The target was the ribonuclease P protein component from Rhodocyclales.

Target sequence: MPDAVKHGFARRDRLTKTDEFSSVFGFRKAIRGQWLMLHYQPRSPQCRQIREQSGPEAARLGLVVGKKLLKRAVDRNRLKRVVRENFRLRRLQLPAYDLVVRLAVKGVPLHDAELATEINALFDRLAVRHRRQLEIAAQTVEQQVAATSRDLP

Starting minibinder, 72 residues: DDDDFFIEFDGEKEYKIVLKLLKEYPGLSQDNLKEYAKYWLEKYGEGEFSPKELVAYQVAYIDVKEDLEEAQ

In silico complex, binder last:
């Protein structure tokens, strides 16, 4: 077993159950690239795992490929490796979301650098959306606090 | 190499079925499709409709919706 390829990509960093993939797709949030889509969902300990670790939450990765879009197994394995490696390198910089990368169109280039460019652009755009959600949440809390203060005698 | 983070499937069957369903039932939601898949799994047991097939139908739903919107 050539296990050396899997260093730095632990089980806790992955979606391991099919219902976790299904949950991300059901959340209906995605970022579209040229060939790939990044589906995402903030992690929820209540909905997923009672055994979720108590340490800092981190992103988890899943990958979905329809064979009709990429027929050769060697090509699907290359895509798998490139997605995994780029996630591994960015994992600690990503918000604590469940992430599913999905191949969306035919004709995906099988050049590691070109794929890495799109994968990292998708991750960058996720970070921007996350920051925006934090700003909206902070504004909402600020408005709630202001409303509560106005209601006090 | 064979990590559980990776799901692959044919997808051709699922696309054709969802396309037909959405043309016949334009209001079909992703949640409706999910319940349809669960119904078949419960009714026919573990041989007919697996959780992996649910993901394939969800992907097909997304693909068909995008394609139909593009065709407009």
């Amino acid at each position: 077993m050539p296990d050396a390829v899997k260093h730095g990509f632990a089980r806790r960093d992955r979606l391991t159950k099919t219902d976790e993939f299904s949950s991300v797709f059901g959340f209906r949030k995605a970022i579209r690239g040229q060939w790939l889509m990044l589906h995402y969902q903030p992690r929820s300990p209540q909905c997923r795992q009672i055994r979720e670790q108590s340490g800092p939450e981190a992103a988890r990765l899943g990958l979905v490929v329809g064979k009709k879009l990429l027929k050769r197994a060697v090509d699907r394995n290359r895509l798998k490796r490139v997605v995994r490696e780029n996630f591994r390198l960015r994992r600690l910089q990503l918000p604590a979301y469940d992430l599913v990368v999905r191949l969306a169109v035919k004709g995906v280039p099988l050049h590691d650098a070109e794929l890495a460019t799109e994968i990292n652009a998708l991750f960058d755009r996720l970070a921007v959306r996350h920051r925006r959600q934090l700003e909206i949440a902070a504004q909402t809390v600020e408005q709630q606090v202001a409303a509560t203060s106005r209601d006090l005698p | 190499d064979d990590d559980d983070f990776f799901i692959e499937f044919d997808g051709e069957k699922e696309y054709k079925i969802v396309l037909k369903l959405l043309k016949e039932y334009p209001g079909l939601s992703q949640d409706n499709l999910k319940e349809y898949a669960k119904y078949w799994l419960e009714k026919y047991g573990e041989g007919e409709f697996s959780p992996k097939e649910l993901v394939a139908y969800q992907v097909a739903y997304i693909d068909v919706k995008e394609d139909l919107e593009e065709a407009q």

All structures and binding outcomes here were predicted by a model, not measured.

## Mutant 1: F49Y

F49Y left predicted affinity about where it was, so the starting design remained the template, the running best on which each mutant was built. Neither ring at this binder loop position kept in contact with the target. A hydrogen bond appeared elsewhere, from binder K34 to target S22, without evident benefit.

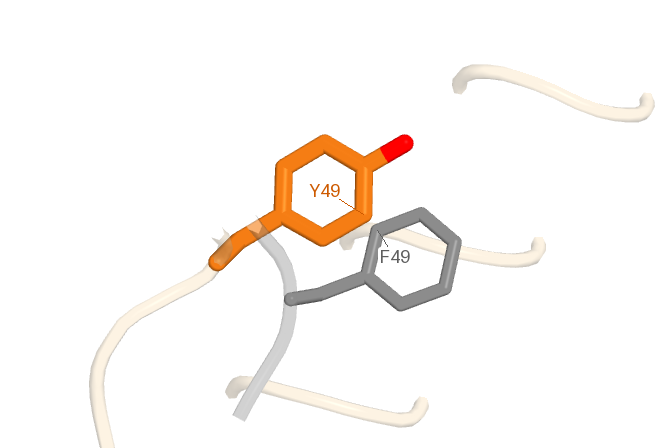
F49Y, with the old side chain gray and the new one orange; target residues, blue in these close-ups, are too distant to appear here. Each close-up shows one of several predicted models, with close polar atoms joined by dashes; only those that persist from model to model count as bonds in the text.

## Mutant 2: F5I

With F5I, predicted affinity fell sharply, and the swap was dropped. Binder F5, in the loop before the first strand, had nestled among target F9, R14, L61, G62, L63, K80 and R84, with a backbone hydrogen bond to L63. The mutant could not be placed reliably on the target, leaving its contacts unknown. Isoleucine, smaller and branched near the backbone, probably could not fill this pocket as an aromatic ring did.

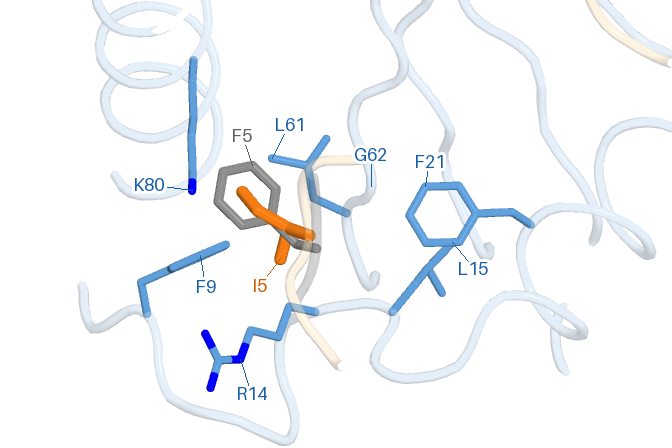
F5I among target F9, R14, L61, G62 and K80.

## Mutant 3: P51G

P51G scored above the template and replaced it. Proline, early in the binder's third helix, had rested against target T18, whereas glycine only grazed that residue. Reduced contact does not itself explain a gain, but removing the rigid ring may have eased crowding or let the helix settle more comfortably.

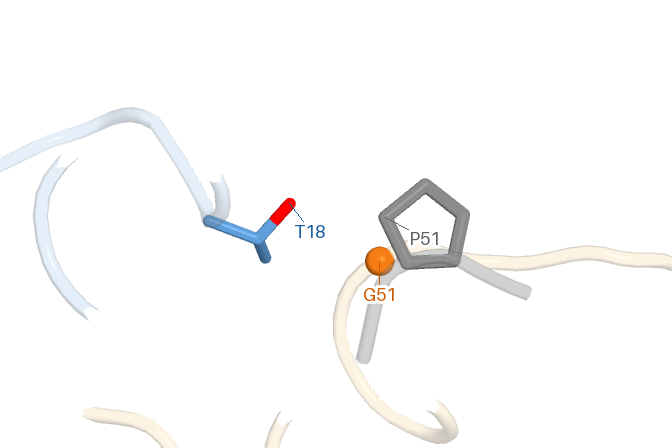
P51G beside target T18.

## Mutant 4: I7E

I7E was expected to reduce affinity greatly and was not kept. On the binder's first strand, I7 had pressed against target F21 while its backbone paired with target L63 and V65. No dependable bound arrangement emerged with glutamate. The likely cause was the cost of pulling a charged group out of water and burying it beside a nonpolar ring.

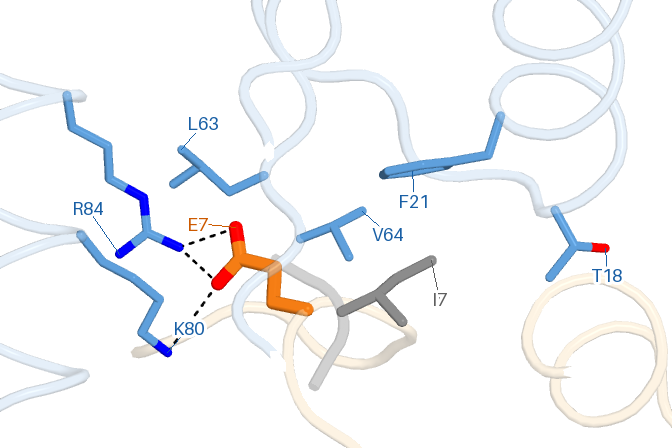
I7E with target T18, F21, L63, V64, K80 and R84.

## Mutant 5: F5W

Predicted affinity rose with F5W, which joined P51G in the template. Tryptophan met the same target residues as phenylalanine (F9, R14, L61, G62, L63, K80 and R84) and preserved the backbone hydrogen bond to L63. Its broader ring system presumably filled the pocket more completely. Together with the isoleucine result, this suggested a preference for a large, flat aromatic group.

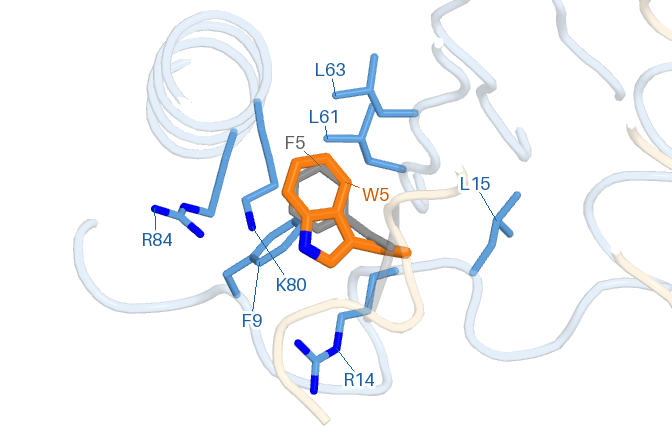
F5W surrounded by target F9, R14, L61, L63, K80 and R84.

## Mutant 6: F6E

F6E scored below the template and was set aside. Binder F6, on the first strand, had lain across target L63, V65 and K80. Glutamate still reached L63 and formed a salt bridge with K80, but gave up V65.

Nearby, binder F9 lost its backbone hydrogen bond to target V65 and its contact with G66. Binder D4 also lost its salt bridge to target R11, though binder E8 gained packing against target R76. The new charge pair apparently could not make up for less nonpolar contact and looser strand pairing.

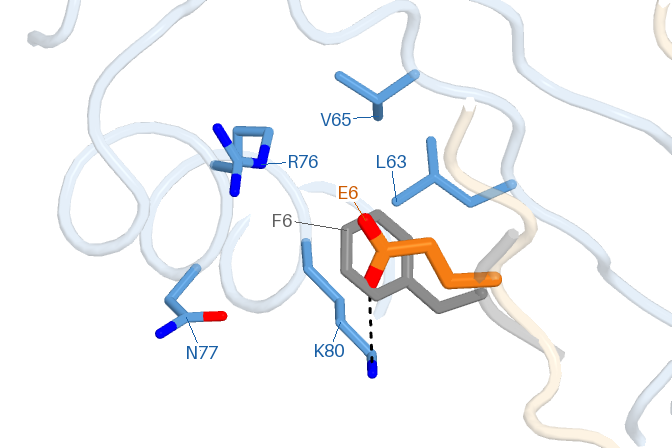
F6E facing target L63, V65, R76, N77 and K80.

## Mutant 7: K52Y

K52Y made no clear difference to predicted affinity, and the template kept lysine. In the binder's third helix, K52 had only brushed target T18, while tyrosine leaned on it more fully. Covering more of this small polar residue seemed to be worth little.

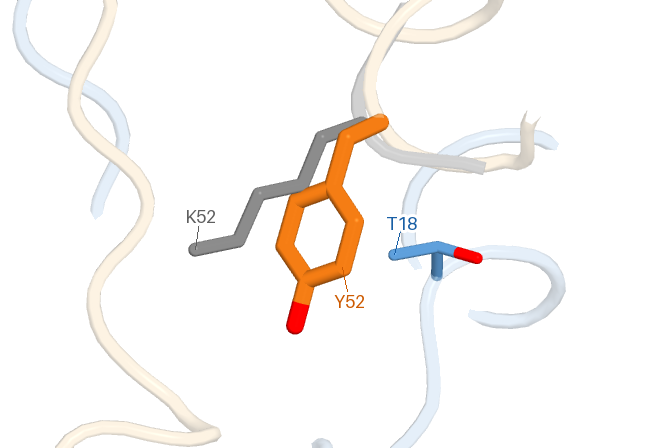
K52Y next to target T18.

## Mutant 8: Q58H

Q58H scored about level with the template and was not adopted. Binder Q58, in the third helix, had hydrogen-bonded to both the side chain and backbone of target S22. Histidine lost those bonds but stayed against target S22 and F25. Binder V55 shifted from target F25 to F21 and V64, binder V59 also left F25, and binder D31 gained a salt bridge to target R28. These gains and losses may have cancelled.

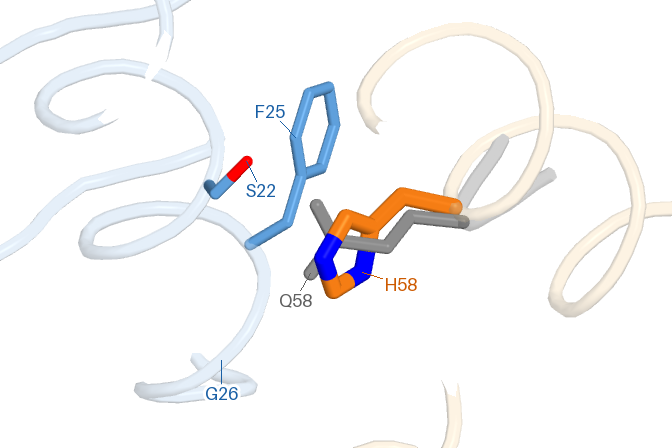
Q58H with target S22, F25 and G26.

## Mutant 9: F6W/Q58R

Predicted affinity fell with F6W/Q58R, and neither swap was retained. On the binder strand, W6 kept the contacts with target L63, V65 and K80 and added R76. In the helix, R58 still touched target S22 and F25 but lacked glutamine's hydrogen bonds, while binder V55 picked up target V64.

Histidine had lost the same bonds without a net penalty, so their loss was not a clear explanation. Extra bulk at position 6, or positive charge brought toward a basic target, could have contributed, but the swaps were not tested separately.

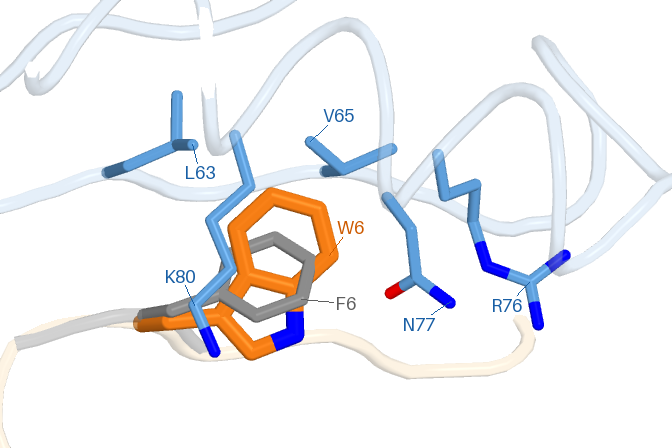
The F6W swap with target L63, V65, R76, N77 and K80.

## Mutant 10: F9I/L54F

F9I/L54F was expected to enhance affinity, and both swaps entered the template. On the binder strand, I9 kept the contact with target V64 and the backbone hydrogen bonds to V65 and K67, giving up only G66. In the third helix, L54 had no lasting target contact in the preceding template, whereas F54 reached target S22.

Binder F6 and E8 also settled against target R76, and binder D31 formed a salt bridge with target R28. The fit seemed to improve in several places, but neither swap could be credited alone.

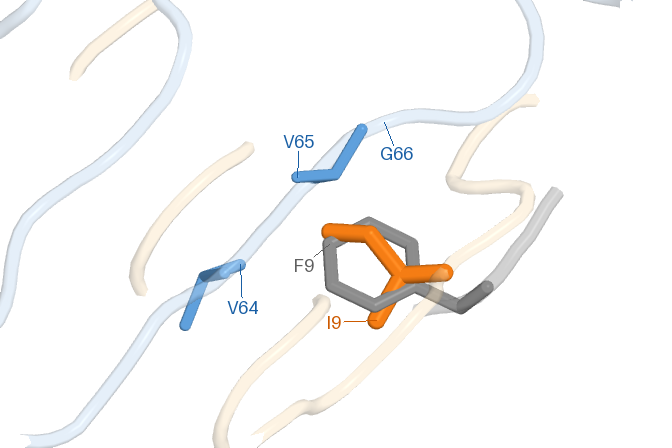
The F9I swap alongside target V64, V65 and G66.

## Mutant 11: Q30M

Predicted affinity held steady with Q30M, so the template stood. Glutamine and methionine at this binder loop position both lay against target R28. The two are similar in length, and the contact appeared indifferent to whether the tip was polar.

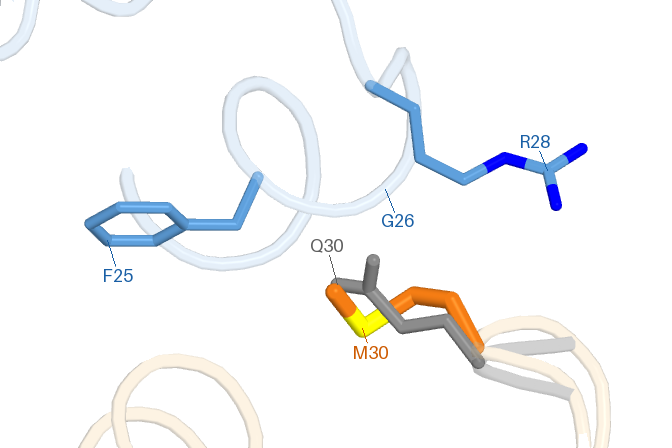
Q30M near target F25, G26 and R28.

## Mutant 12: G51K

G51K lowered predicted affinity, and glycine stayed. Binder G51 had only skimmed target T18 and S22. Lysine pressed against T18 and hydrogen-bonded to the backbone of target T16, while binder Q30 lost contact with target R28. Both proline and lysine touched the target more than glycine did, yet scored below it, suggesting that a side chain here hindered the seating of the helix.

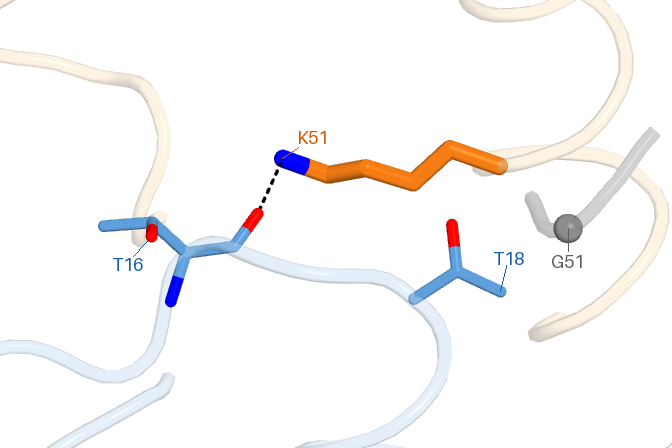
G51K beside target T16 and T18.

## Mutant 13: E70K

E70K scored much like the template and was not carried forward. Neither side chain, late in the binder's third helix, engaged the target consistently, which probably explained the tolerance of a charge reversal. Binder V55 lost its contact with target F25 at no apparent cost.

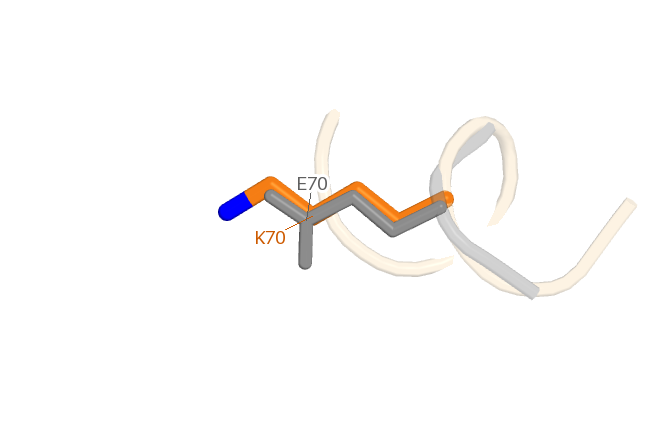
E70K, with no target residue near enough to show.

## Mutant 14: D2N

D2N had little effect on predicted affinity, and the template was unchanged. In the binder's N-terminal loop, D2 had made a hydrogen bond through its backbone to target R14, while N2 held no persistent contact. A bond so near the chain end may have been too easily frayed to contribute much.

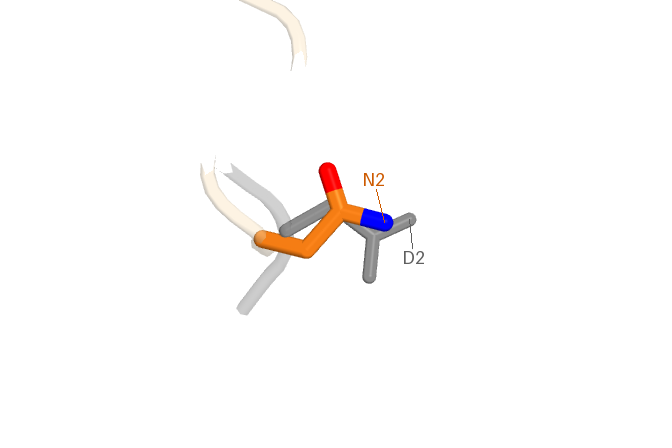
D2N, with no target residue within drawing range.

## Mutant 15: S50T/D63E

S50T/D63E scored above the template, and both swaps were carried forward. Binder loop position 50 had no stable target contact as either serine or threonine. In the third helix, D63 had formed a salt bridge with target R102, and the longer E63 bridged to both R102 and K68. Binder E66 also gained a salt bridge to target R102, while binder V55 slipped off target F25.

Better reach into this basic patch was a plausible cause, although an indirect contribution from S50T could not be excluded.

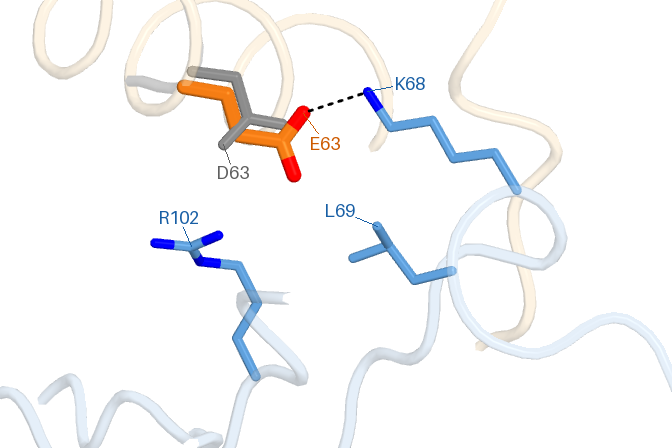
The D63E swap with target K68, L69 and R102.

## Mutant 16: D10E/K13R

D10E/K13R was expected to leave affinity roughly unchanged, and the pair was not kept. In the loop after the binder strand, D10 had made only glancing contact with target G66, K67 and K68, whereas E10 formed a salt bridge with K67. Position 13, in the first helix, made no sustained target contact either way. The new bridge may have been too exposed to water to add much.

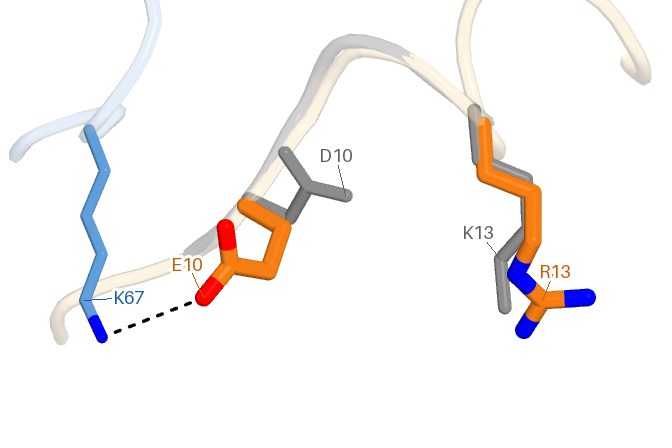
D10E and K13R, shown with target K67.

## Mutant 17: I9F/Q30R

Predicted affinity hardly moved with I9F/Q30R, so the template stayed. Restoring binder F9 recovered the contact with target G66 and preserved the strand pairing. Binder R30 still lay against target R28 and added a hydrogen bond to the backbone of target F25, but brought its positive charge close to that of R28. Binder F6 and E8 lost their packing against target R76.

The result hinted that isoleucine was not essential to the gain in mutant 10, though Q30R could have masked a cost of reverting it.

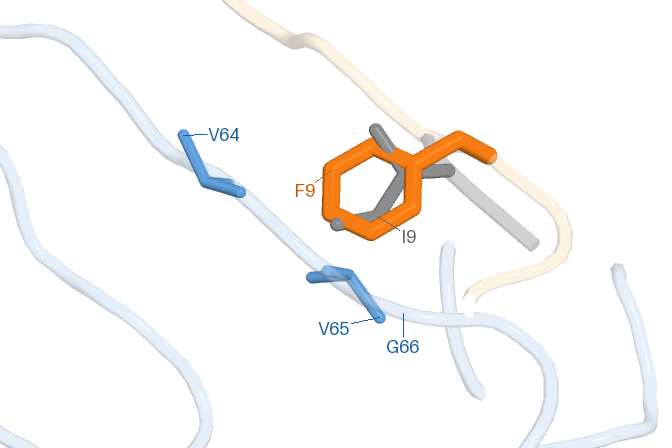
The I9F swap alongside target V64, V65 and G66.

## Mutant 18: F6M/V55T

F6M/V55T scored far below the template and was discarded. On the binder strand, M6 retained target L63, V65 and K80 but lost R76. In the third helix, V55 had lightly touched target T18, F21, S22, F25 and V64, while T55 hydrogen-bonded to S22 and sat against F25. Binder W5 gained target V83, but binder D2 lost its bond to target R14, and binder D4 came away from target T16.

These modest shifts did not readily explain so large a fall. Losing the ring at position 6, placing a hydroxyl in a mostly nonpolar patch, or both might have been responsible.

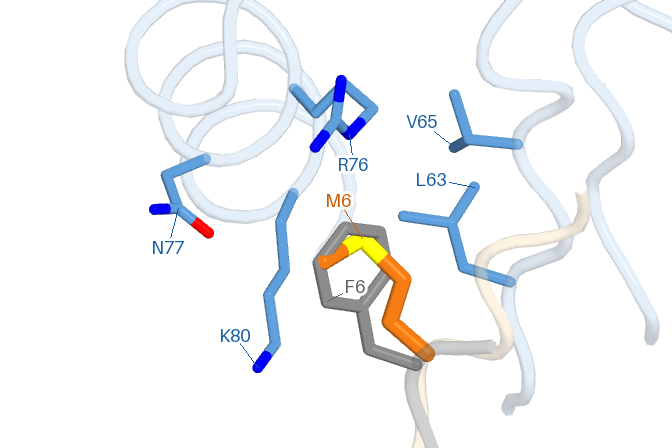
The F6M swap facing target L63, V65, R76, N77 and K80.

## Mutant 19: D2E

D2E scored on a par with the template and was not adopted. Binder E2 only grazed target R14, without the backbone hydrogen bond that D2 had made. As with asparagine at this position, the bond appeared dispensable.

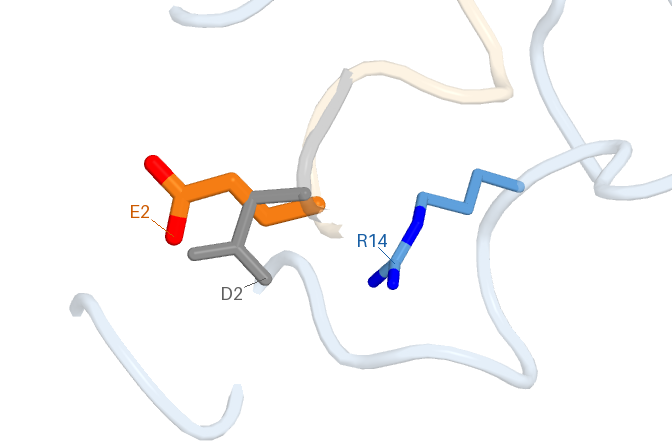
D2E near target R14.

## The final template

The best design was mutant 15, carrying F5W/F9I/S50T/P51G/L54F/D63E. Its predicted affinity was far above that of the starting design, and its interface was modelled with confidence.

Final sequence: DDDDWFIEIDGEKEYKIVLKLLKEYPGLSQDNLKEYAKYWLEKYGEGEFTGKEFVAYQVAYIEVKEDLEEAQ

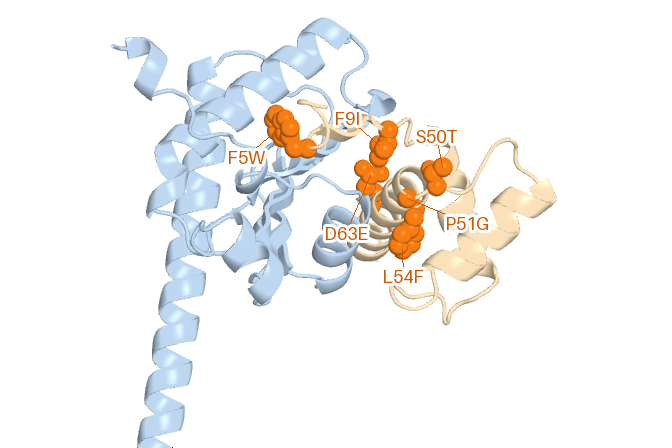
The whole final complex, with the target pale blue, the binder pale orange and the side chains that differ from the start as orange spheres.

## What the predictions favored

The predictions favored a binder whose residues 5 to 9 paired backbone to backbone with target L63, V65 and K67 while presenting nonpolar side chains. Binder position 5 did best with a large aromatic group in the pocket lined by target F9, R14, L61, L63, K80 and R84: tryptophan scored above phenylalanine, and isoleucine far below. Position 7 suited isoleucine against target F21. Position 6 suited phenylalanine across target L63, V65, R76 and K80, although tryptophan and methionine were tried only alongside other swaps. Position 9 appeared to accept either isoleucine or phenylalanine against target V64.

On the binder's third helix, the predictions favored glycine at position 51, opposite target T18. The best design covered target S22 and F25 with binder F54, Q58, V59 and I62, and met target K68, R102 and R32 with the acidic binder residues E63 and E66. Both F54 and E63 arrived in paired swaps, so their individual value remained an inference.

The changes to avoid were a smaller branched residue at binder position 5, negative charge at 6 or 7, added bulk at 51, and the pairs F6W/Q58R and F6M/V55T. The swaps tried at positions 2, 10, 13, 30, 49, 52 and 70 made little difference. An added salt bridge or hydrogen bond did not reliably raise predicted affinity, and preserving the nonpolar fit around the paired strand appeared to matter more.